Q: What surface does this nanobody cover on its target, a ChrB N-terminal domain-containing protein from Actinomycetes?

Target: MWRELRRAGATLLGQGVWAVPDAPVFADGIARTEELAERGDGEVTVLAASGRNESDAARLEALFTAERSEEWAEFISDCANFDAEIDKEIRIAKFTIAELEEEEHSLERLRRWHRELTARDVFGAPEVTEANQQLKHCIERLAGYTERVFTALHQL

Starting nanobody: QVQLQESGGGLVQPGSSLRLSCAASGFDFDKDVMAWVRQAPGKGPEWVSSIDTSGRRSWYATSVKGRFSISRDNPSKTLYLQMNSLRPEDSAVYYCARLAVGSRGGDYDYRGQGTQVTVSS

Predicted structure:
């Protein structure tokens, strides 16, 4: 059960208590957790709740958003790695269809990851602007590499 | 052949500092984004920090930001992690890693034995 809550993006509050924003993107994770409980993998009680005041609500939102900020930071570092991989392929003049396909798969994983993080970041982490810029940069890098691969192939 | 060798761990009290080192060989160290990943007993690998090829940009997990500092020395092919204000929850085996693929889900390329950090009161 805890694995499903973590996978869904729930925040551990302690003592077996988890919180998740009341948004559609989390509904499937809650449903899977309830299904596991029905199969006898423990018990779960789901409550609709809110902060007693604006301060408590803001504290919960900040805890959730800090976890999204960590996920965005790791994403941004992987964008830097993608950029470095493109640099290496250009430096060693590796302009092949097979390598282009590998880099395309890497970029598609970054695009999927970005989409998933965007959907979960319901309160808006500050890193999202840089993450968008870094993904755009990776897309442009792959486009440039693609042109070089096809140029190299036409010279054969 | 890629080789990564971590060192500098130990048994320390909460609030202590440690500096981890990672000696790299068998690849073009200054062309790779490098990372520290840790694994505590009964848990999966946890990303700690990454540093770009030049050492100018670094990224940190929320749990270590402000306490840990990643650095690299490209001429000596060495990666560092300065760990300050250590807490019991920082106890883990620490691995240095090369990022192998641009995807989330533990696509880290690490070859070392890791170095044990144990923080206990």
């Amino acid at each position: 059960m805890w694995r499903e809550l973590r996978r869904a993006g729930a925040t551990l509050l302690g003592q077996g208590v988890w919180a998740v924003p009341d948004a559609p993107v989390f509904a499937d994770g809650i449903a899977r957790t309830e299904e596991l409980a029905e199969r006898g993998d423990g018990e779960v009680t789901v409550l609709a709740a809110s902060g007693r005041n604006e301060s408590d609500a803001a504290r919960l939102e900040a805890l959730f958003t800090a976890e999204r900020s960590e996920e965005w930071a790791e994403f941004i570092s992987d964008c830097a790695n993608f950029d470095a991989e493109i640099d290496k392929e250009i430096r060693i003049a590796k302009f092949t269809i097979a390598e282009l396909e590998e880099e395309e798969h890497s970029l598609e994983r970054l695009r999927r990851w970005h989409r998933e993080l965007t959907a979960r970041d319901v309160f808006g982490a500050p890193e999202v602007t840089e993450a968008n810029q870094q993904l755009k940069h990776c897309i442009e890098r792959l486009a440039g590499y693609t042109e070089r691969v096809f140029t190299a192939l036409h010279q054969l | 052949q890629v080789q990564l060798q971590e060192s500098g761990g130990g048994l320390v009290q909460p609030g202590s500092s440690l500096r981890l080192s990672c000696a790299a060989s068998g690849f073009d160290f200054d062309k790779d984004v490098m990372a520290w990943v840790r694994q505590a007993p009964g848990k999966g690998p946890e990303w700690v920090s990454s540093i770009d090829t030049s050492g100018r940009r670094s990224w940190y997990a929320t749990s270590v930001k402000g306490r840990f500092s990643i650095s690299r020395d490209n001429p000596s092919k060495t990666l560092y992690l300065q760990m300050n204000s250590l807490r019991p929850e920082d106890s883990a085996v620490y691995y240095c890693a090369r990022l192998a693929v641009g995807s989330r889900g533990g696509d880290y390329d690490y070859r070392g034995q890791g170095t044990q950090v144990t923080v206990s009161s």

A: It covers a helical, largely charged surface. With each chain numbered sequentially, the binder's framework meets target E70 to E74, CDR1 lies by target K88 and R91, CDR2 reaches target S77 and E130, and CDR3 touches target N81 and W113. All structures and binding effects here are computed, not measured.

Q: What does V101S/R104G do in CDR3?

A: This mutant is predicted to bind more weakly. Binder V101 grazes target N81, S106 and R109, while binder R104 rests against target W113. Losing that packing may matter, but the new pose is uncertain and neither mutation is isolated.

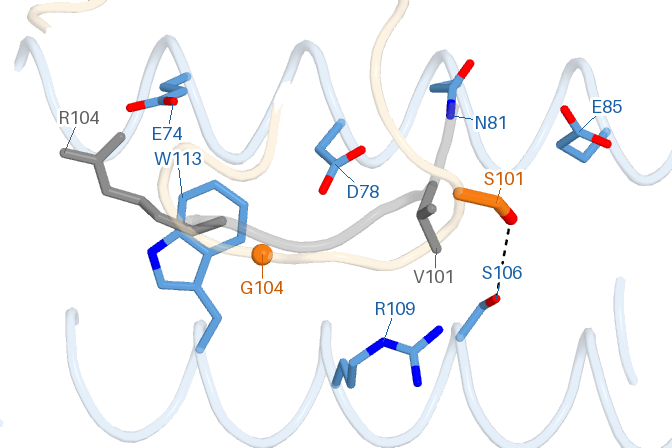
V101S/R104G near target N81, R109 and W113, with old side chains gray, new ones orange and target residues blue. Throughout, dashed lines are the polar contacts of just the one model drawn; only those that persist from model to model count as bonds in the text.

Q: And K31W in CDR1?

A: Predicted affinity is far lower. The lysine lies against target K88 and R91. Tryptophan yields no reliable pose, and its bulky ring may suit this charged patch poorly.

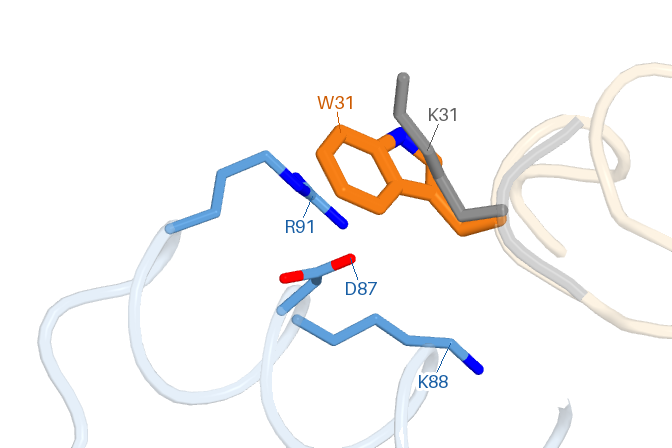
K31W laid onto the earlier pose, beside target D87, K88 and R91.

Q: What about S103T in CDR3?

A: Predicted affinity is about the same, so the start remains the running best. Both side chains only brush target D78, R109 and W113, apparently leaving the extra methyl little to do.

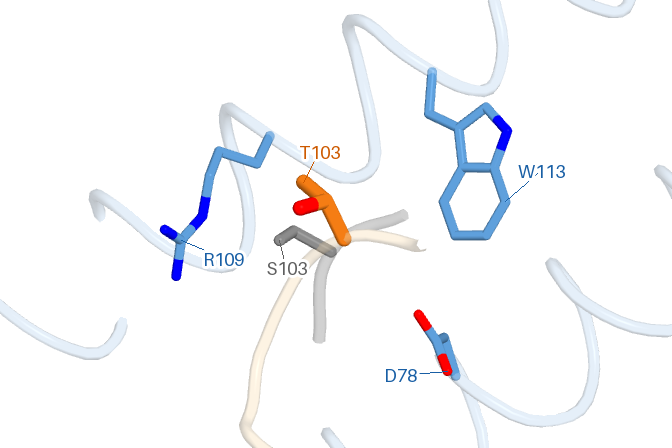
S103T with target D78, R109 and W113.

Q: How does R57Y in CDR2 fare?

A: It is predicted to destabilize the complex greatly. The arginine forms a salt bridge with target E130, which neutral tyrosine cannot replace. That is a likely cause, though the mutant cannot be placed with confidence.

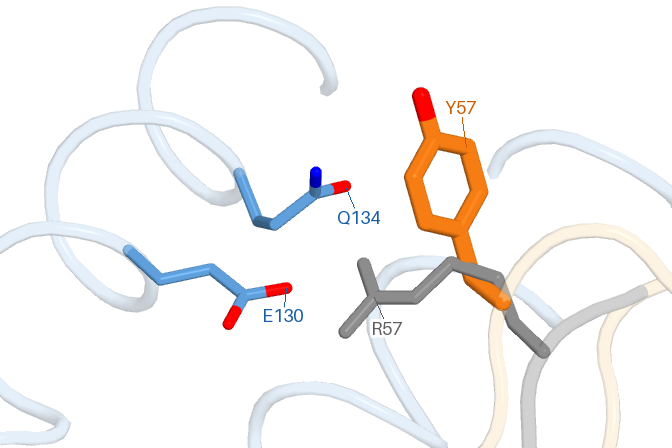
R57Y with target E130 and Q134.

Q: What happens with V33L/Y108F?

A: The pair is predicted to bind much more weakly. In CDR1, V33 sits against target A80 and N81, and in CDR3, Y108 hydrogen-bonds to target E74. Leucine adds bulk and phenylalanine lacks the hydroxyl, so either could be responsible. The new pose is unreliable.

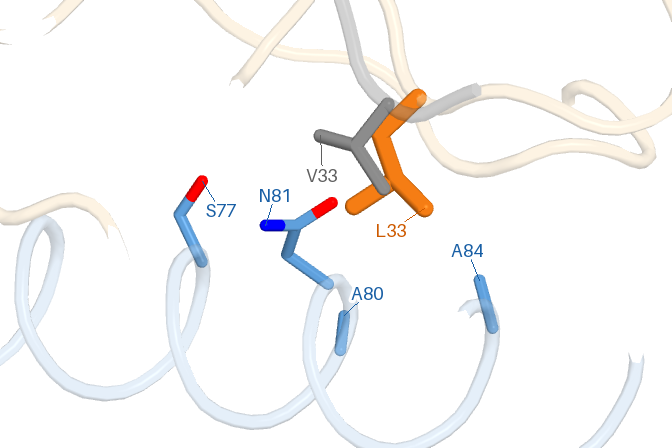
V33L with target S77, A80, N81 and A84.

Q: What about K31D?

A: It is predicted to bind more tightly and becomes the running best. Aspartate keeps the contact with target K88 and adds a salt bridge to target R91, so matching this positive patch probably helps. Elsewhere, binder D28 and D32 lose their salt bridges, while binder V33, W59 and V101 gain contacts.

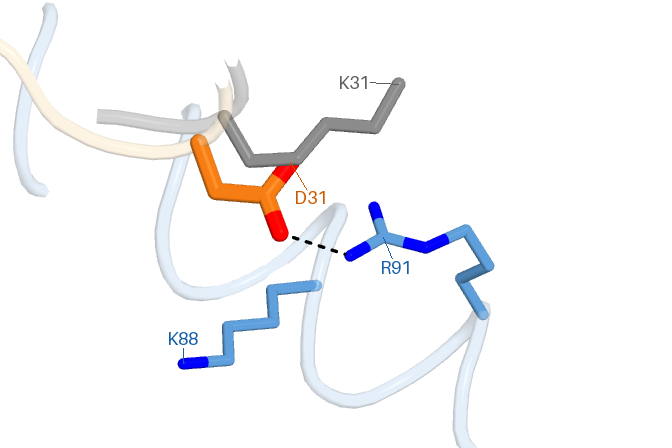
K31D with target K88 and R91.

Q: And D31F at the same position?

A: Predicted affinity falls sharply, with no dependable pose. Phenylalanine cannot keep the bridge to target R91. Together with tryptophan, it suggests that aromatic bulk is unwelcome here.

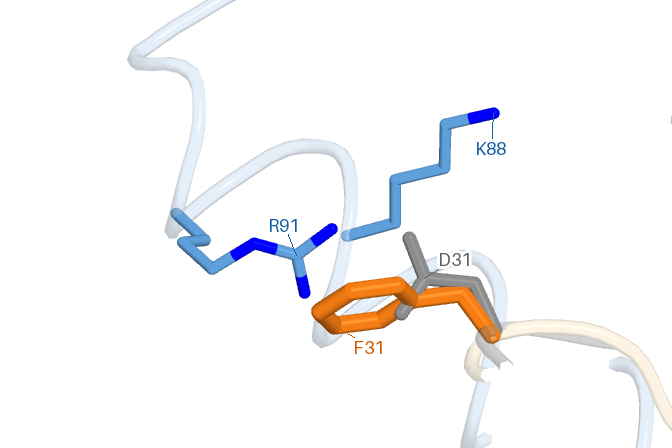
D31F laid onto the earlier pose, beside target K88 and R91.

Q: What does R56S/S103G do?

A: It is predicted to stabilize the complex, and both mutations join K31D in the running best. CDR2 position 56 has no lasting target contact either way. Binder position 103 trades a backbone hydrogen bond to target D78 for glancing contacts, and binder V101 and R104 lose packing. The contacts do not explain the gain.

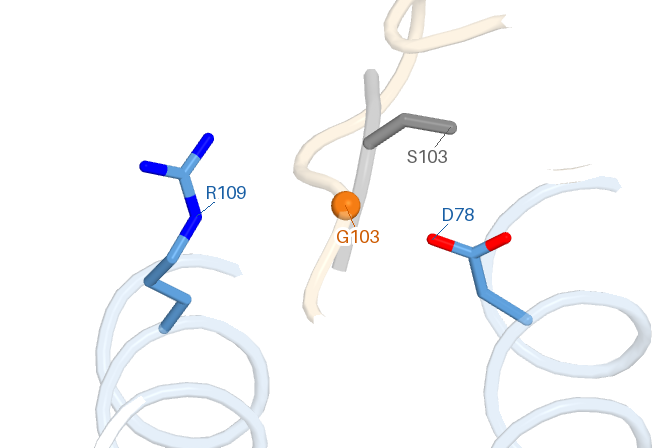
S103G with target D78 and R109.

Q: How about V33I?

A: This mutant is predicted to bind far more weakly, and its placement is uncertain. Valine fits against target A80 and N81. Isoleucine is just one carbon larger, which suggests very little spare room.

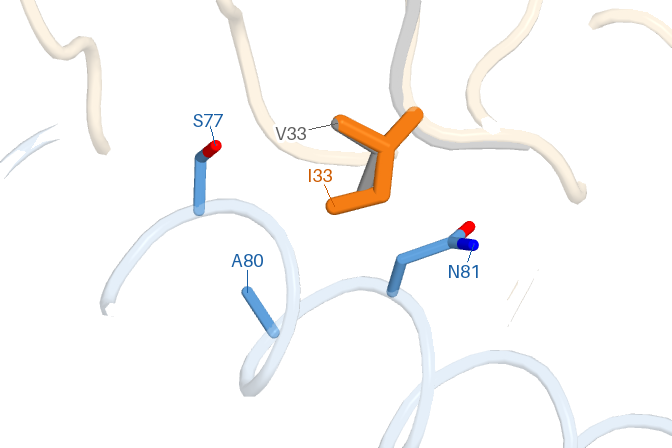
V33I with target S77, A80 and N81.

Q: And D28T/L99S, in CDR1 and CDR3?

A: Predicted affinity hardly moves, and neither is kept. Threonine loses a faint contact with target K88. Serine still meets target N81 but gives up leucine's packing against target D78. Binder R104 regains target W113 while binder G106 loses a backbone hydrogen bond to target E74, so the changes may offset each other.

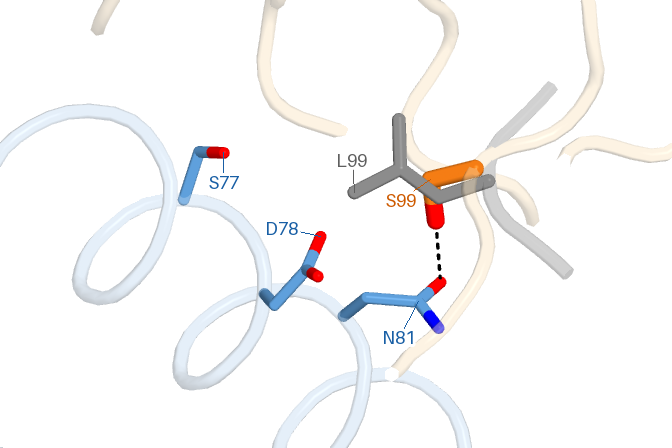
L99S with target S77, D78 and N81.

Q: What about V101A/G105L in CDR3?

A: It is predicted to bind about as tightly, so the running best stands. Alanine exchanges valine's contact with target E85 for a backbone hydrogen bond to target R109. Leucine only skims target E74, where glycine also brushes target D78 and W113, so its bulk seems to go unused.

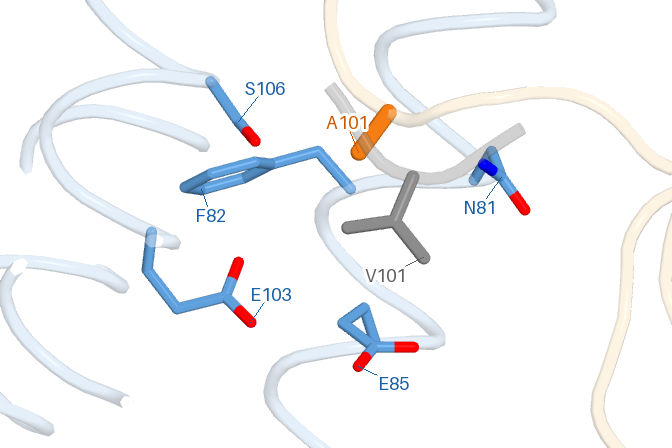
V101A with target N81, F82, E85 and S106.

Q: What does R98K do at the base of CDR3?

A: Predicted affinity is much higher, and R98K joins the running best. Arginine has no stable target contact, whereas lysine hydrogen-bonds to target N81 and forms a salt bridge with target E85. The charge is unchanged, so the slimmer side chain probably fits better. Binder D32 also regains its bridge to target K88 and binder V101 settles against target N81 and F82, although binder W47 and L99 lose some packing.

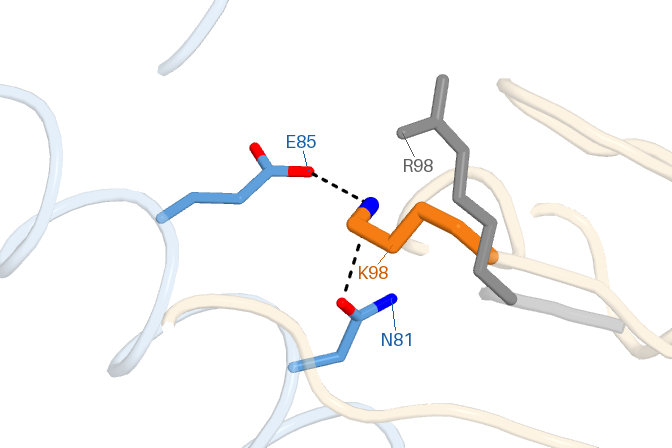
R98K with target N81 and E85.

Q: And D28W?

A: Predicted stability is essentially unchanged, and aspartate stays. Its salt bridge to target R91 gives way to tryptophan packing against target K88 and I92, plausibly an even trade.

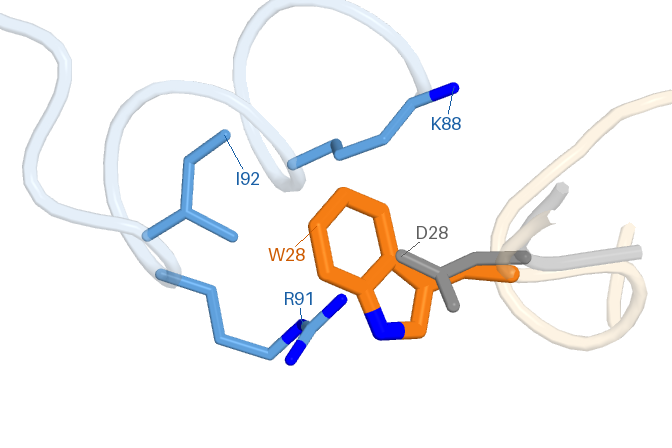
D28W with target K88, R91 and I92.

Q: How does S50Q/G102R fare?

A: It is predicted to destabilize the complex severely, leaving no trustworthy pose. In CDR2, S50 lightly touches target S77, and in CDR3, G102 makes a backbone hydrogen bond to target D78. Both replacements are larger, and either might crowd the helix.

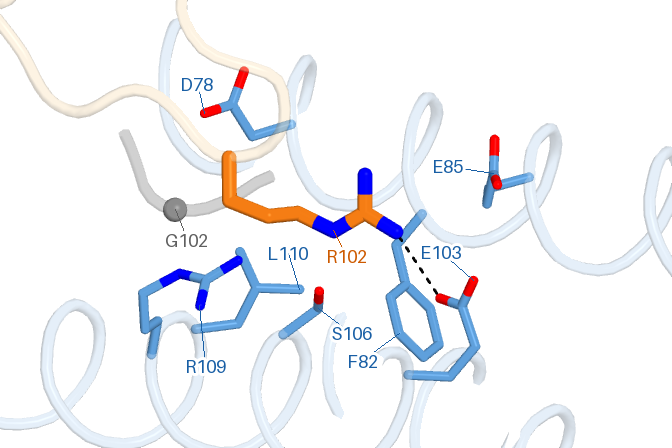
G102R with target D78, F82, S106 and R109.

Q: What about S50I alone?

A: Predicted affinity is lower. Isoleucine presses against target A73 instead of brushing target S77, and the pose shifts. Binder V33 and W47 gain contacts, but binder D31 and D32 lose their salt bridges, suggesting that bulk here displaces CDR1.

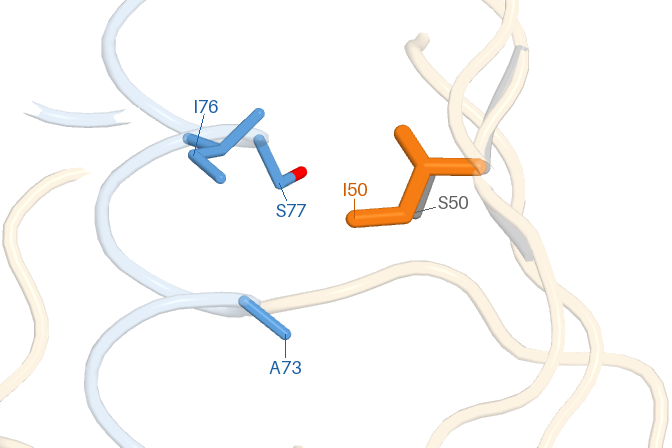
S50I with target A73, I76 and S77, the old binder laid onto the new pose.

Q: And V101L/R104K?

A: The mutant is predicted to bind more weakly. Lysine preserves arginine's contacts with target W113 and E116. Leucine keeps the backbone bond to target R109 but leaves valine's site among target N81, F82, S106 and L110 for target E85, which loses its bridge to binder K98. That points toward leucine, though the pair cannot be separated.

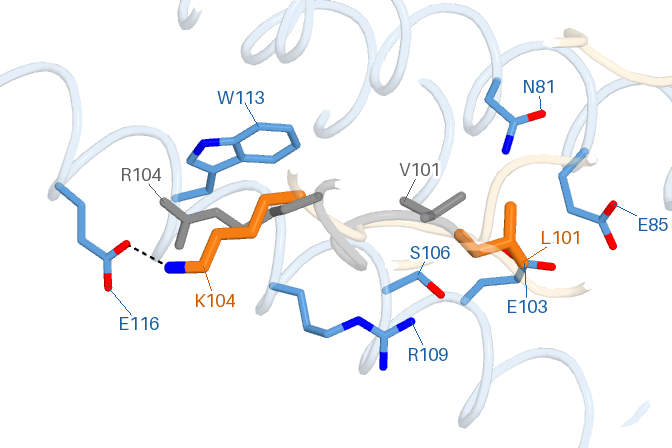
V101L/R104K with target E85, R109, W113 and E116.

Q: What does V33F/L99S do?

A: Predicted affinity is far lower. Phenylalanine extends valine's packing to target A84, while serine loses leucine's backbone hydrogen bond to target N81. The framework gains contacts, but binder D32 and R57 lose their salt bridges. The other mutants at position 33 make bulk the likelier cause, though L99S may contribute.

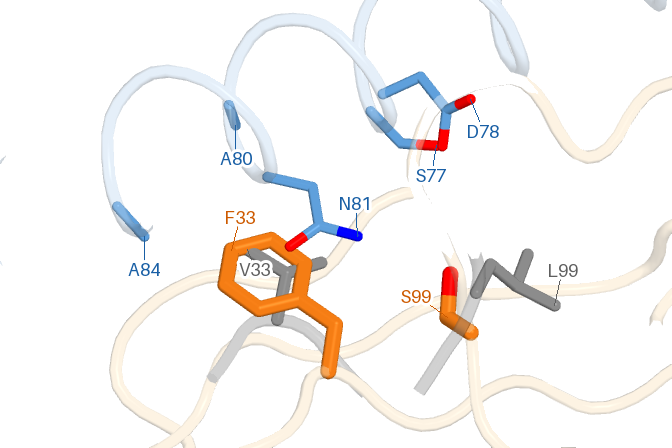
V33F/L99S with target D78, A80, N81 and A84.

Q: Which design ranks highest overall?

A: K31D/R56S/R98K/S103G, which has a confidently modelled interface and is predicted to bind much more tightly than the start.

Its sequence: QVQLQESGGGLVQPGSSLRLSCAASGFDFDDDVMAWVRQAPGKGPEWVSSIDTSGSRSWYATSVKGRFSISRDNPSKTLYLQMNSLRPEDSAVYYCAKLAVGGRGGDYDYRGQGTQVTVSS

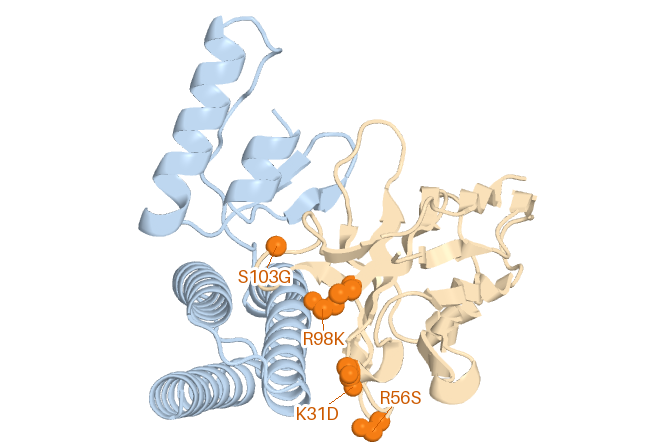
The whole final complex, with the target pale blue, the binder pale orange and side chains that differ from the start as orange spheres.

Q: What does this target want from a binder?

A: The predictions favor matched charges: binder D31 and D32 facing target R91 and K88, binder R57 facing target E130, lysine at binder position 98 for target N81 and E85, and a long positive side chain at binder position 104 by target W113 and E116. Binder W47 and W59 supply aromatic packing along the helix, though no mutant tests them.

They also favor compact residues close to the target, namely binder V33, S50 and probably V101 and G102. Binder positions 28, 103 and 105 appear more tolerant. The changes to avoid are aromatics at binder position 31, loss of the charge at 57, and added bulk at 33 or 50.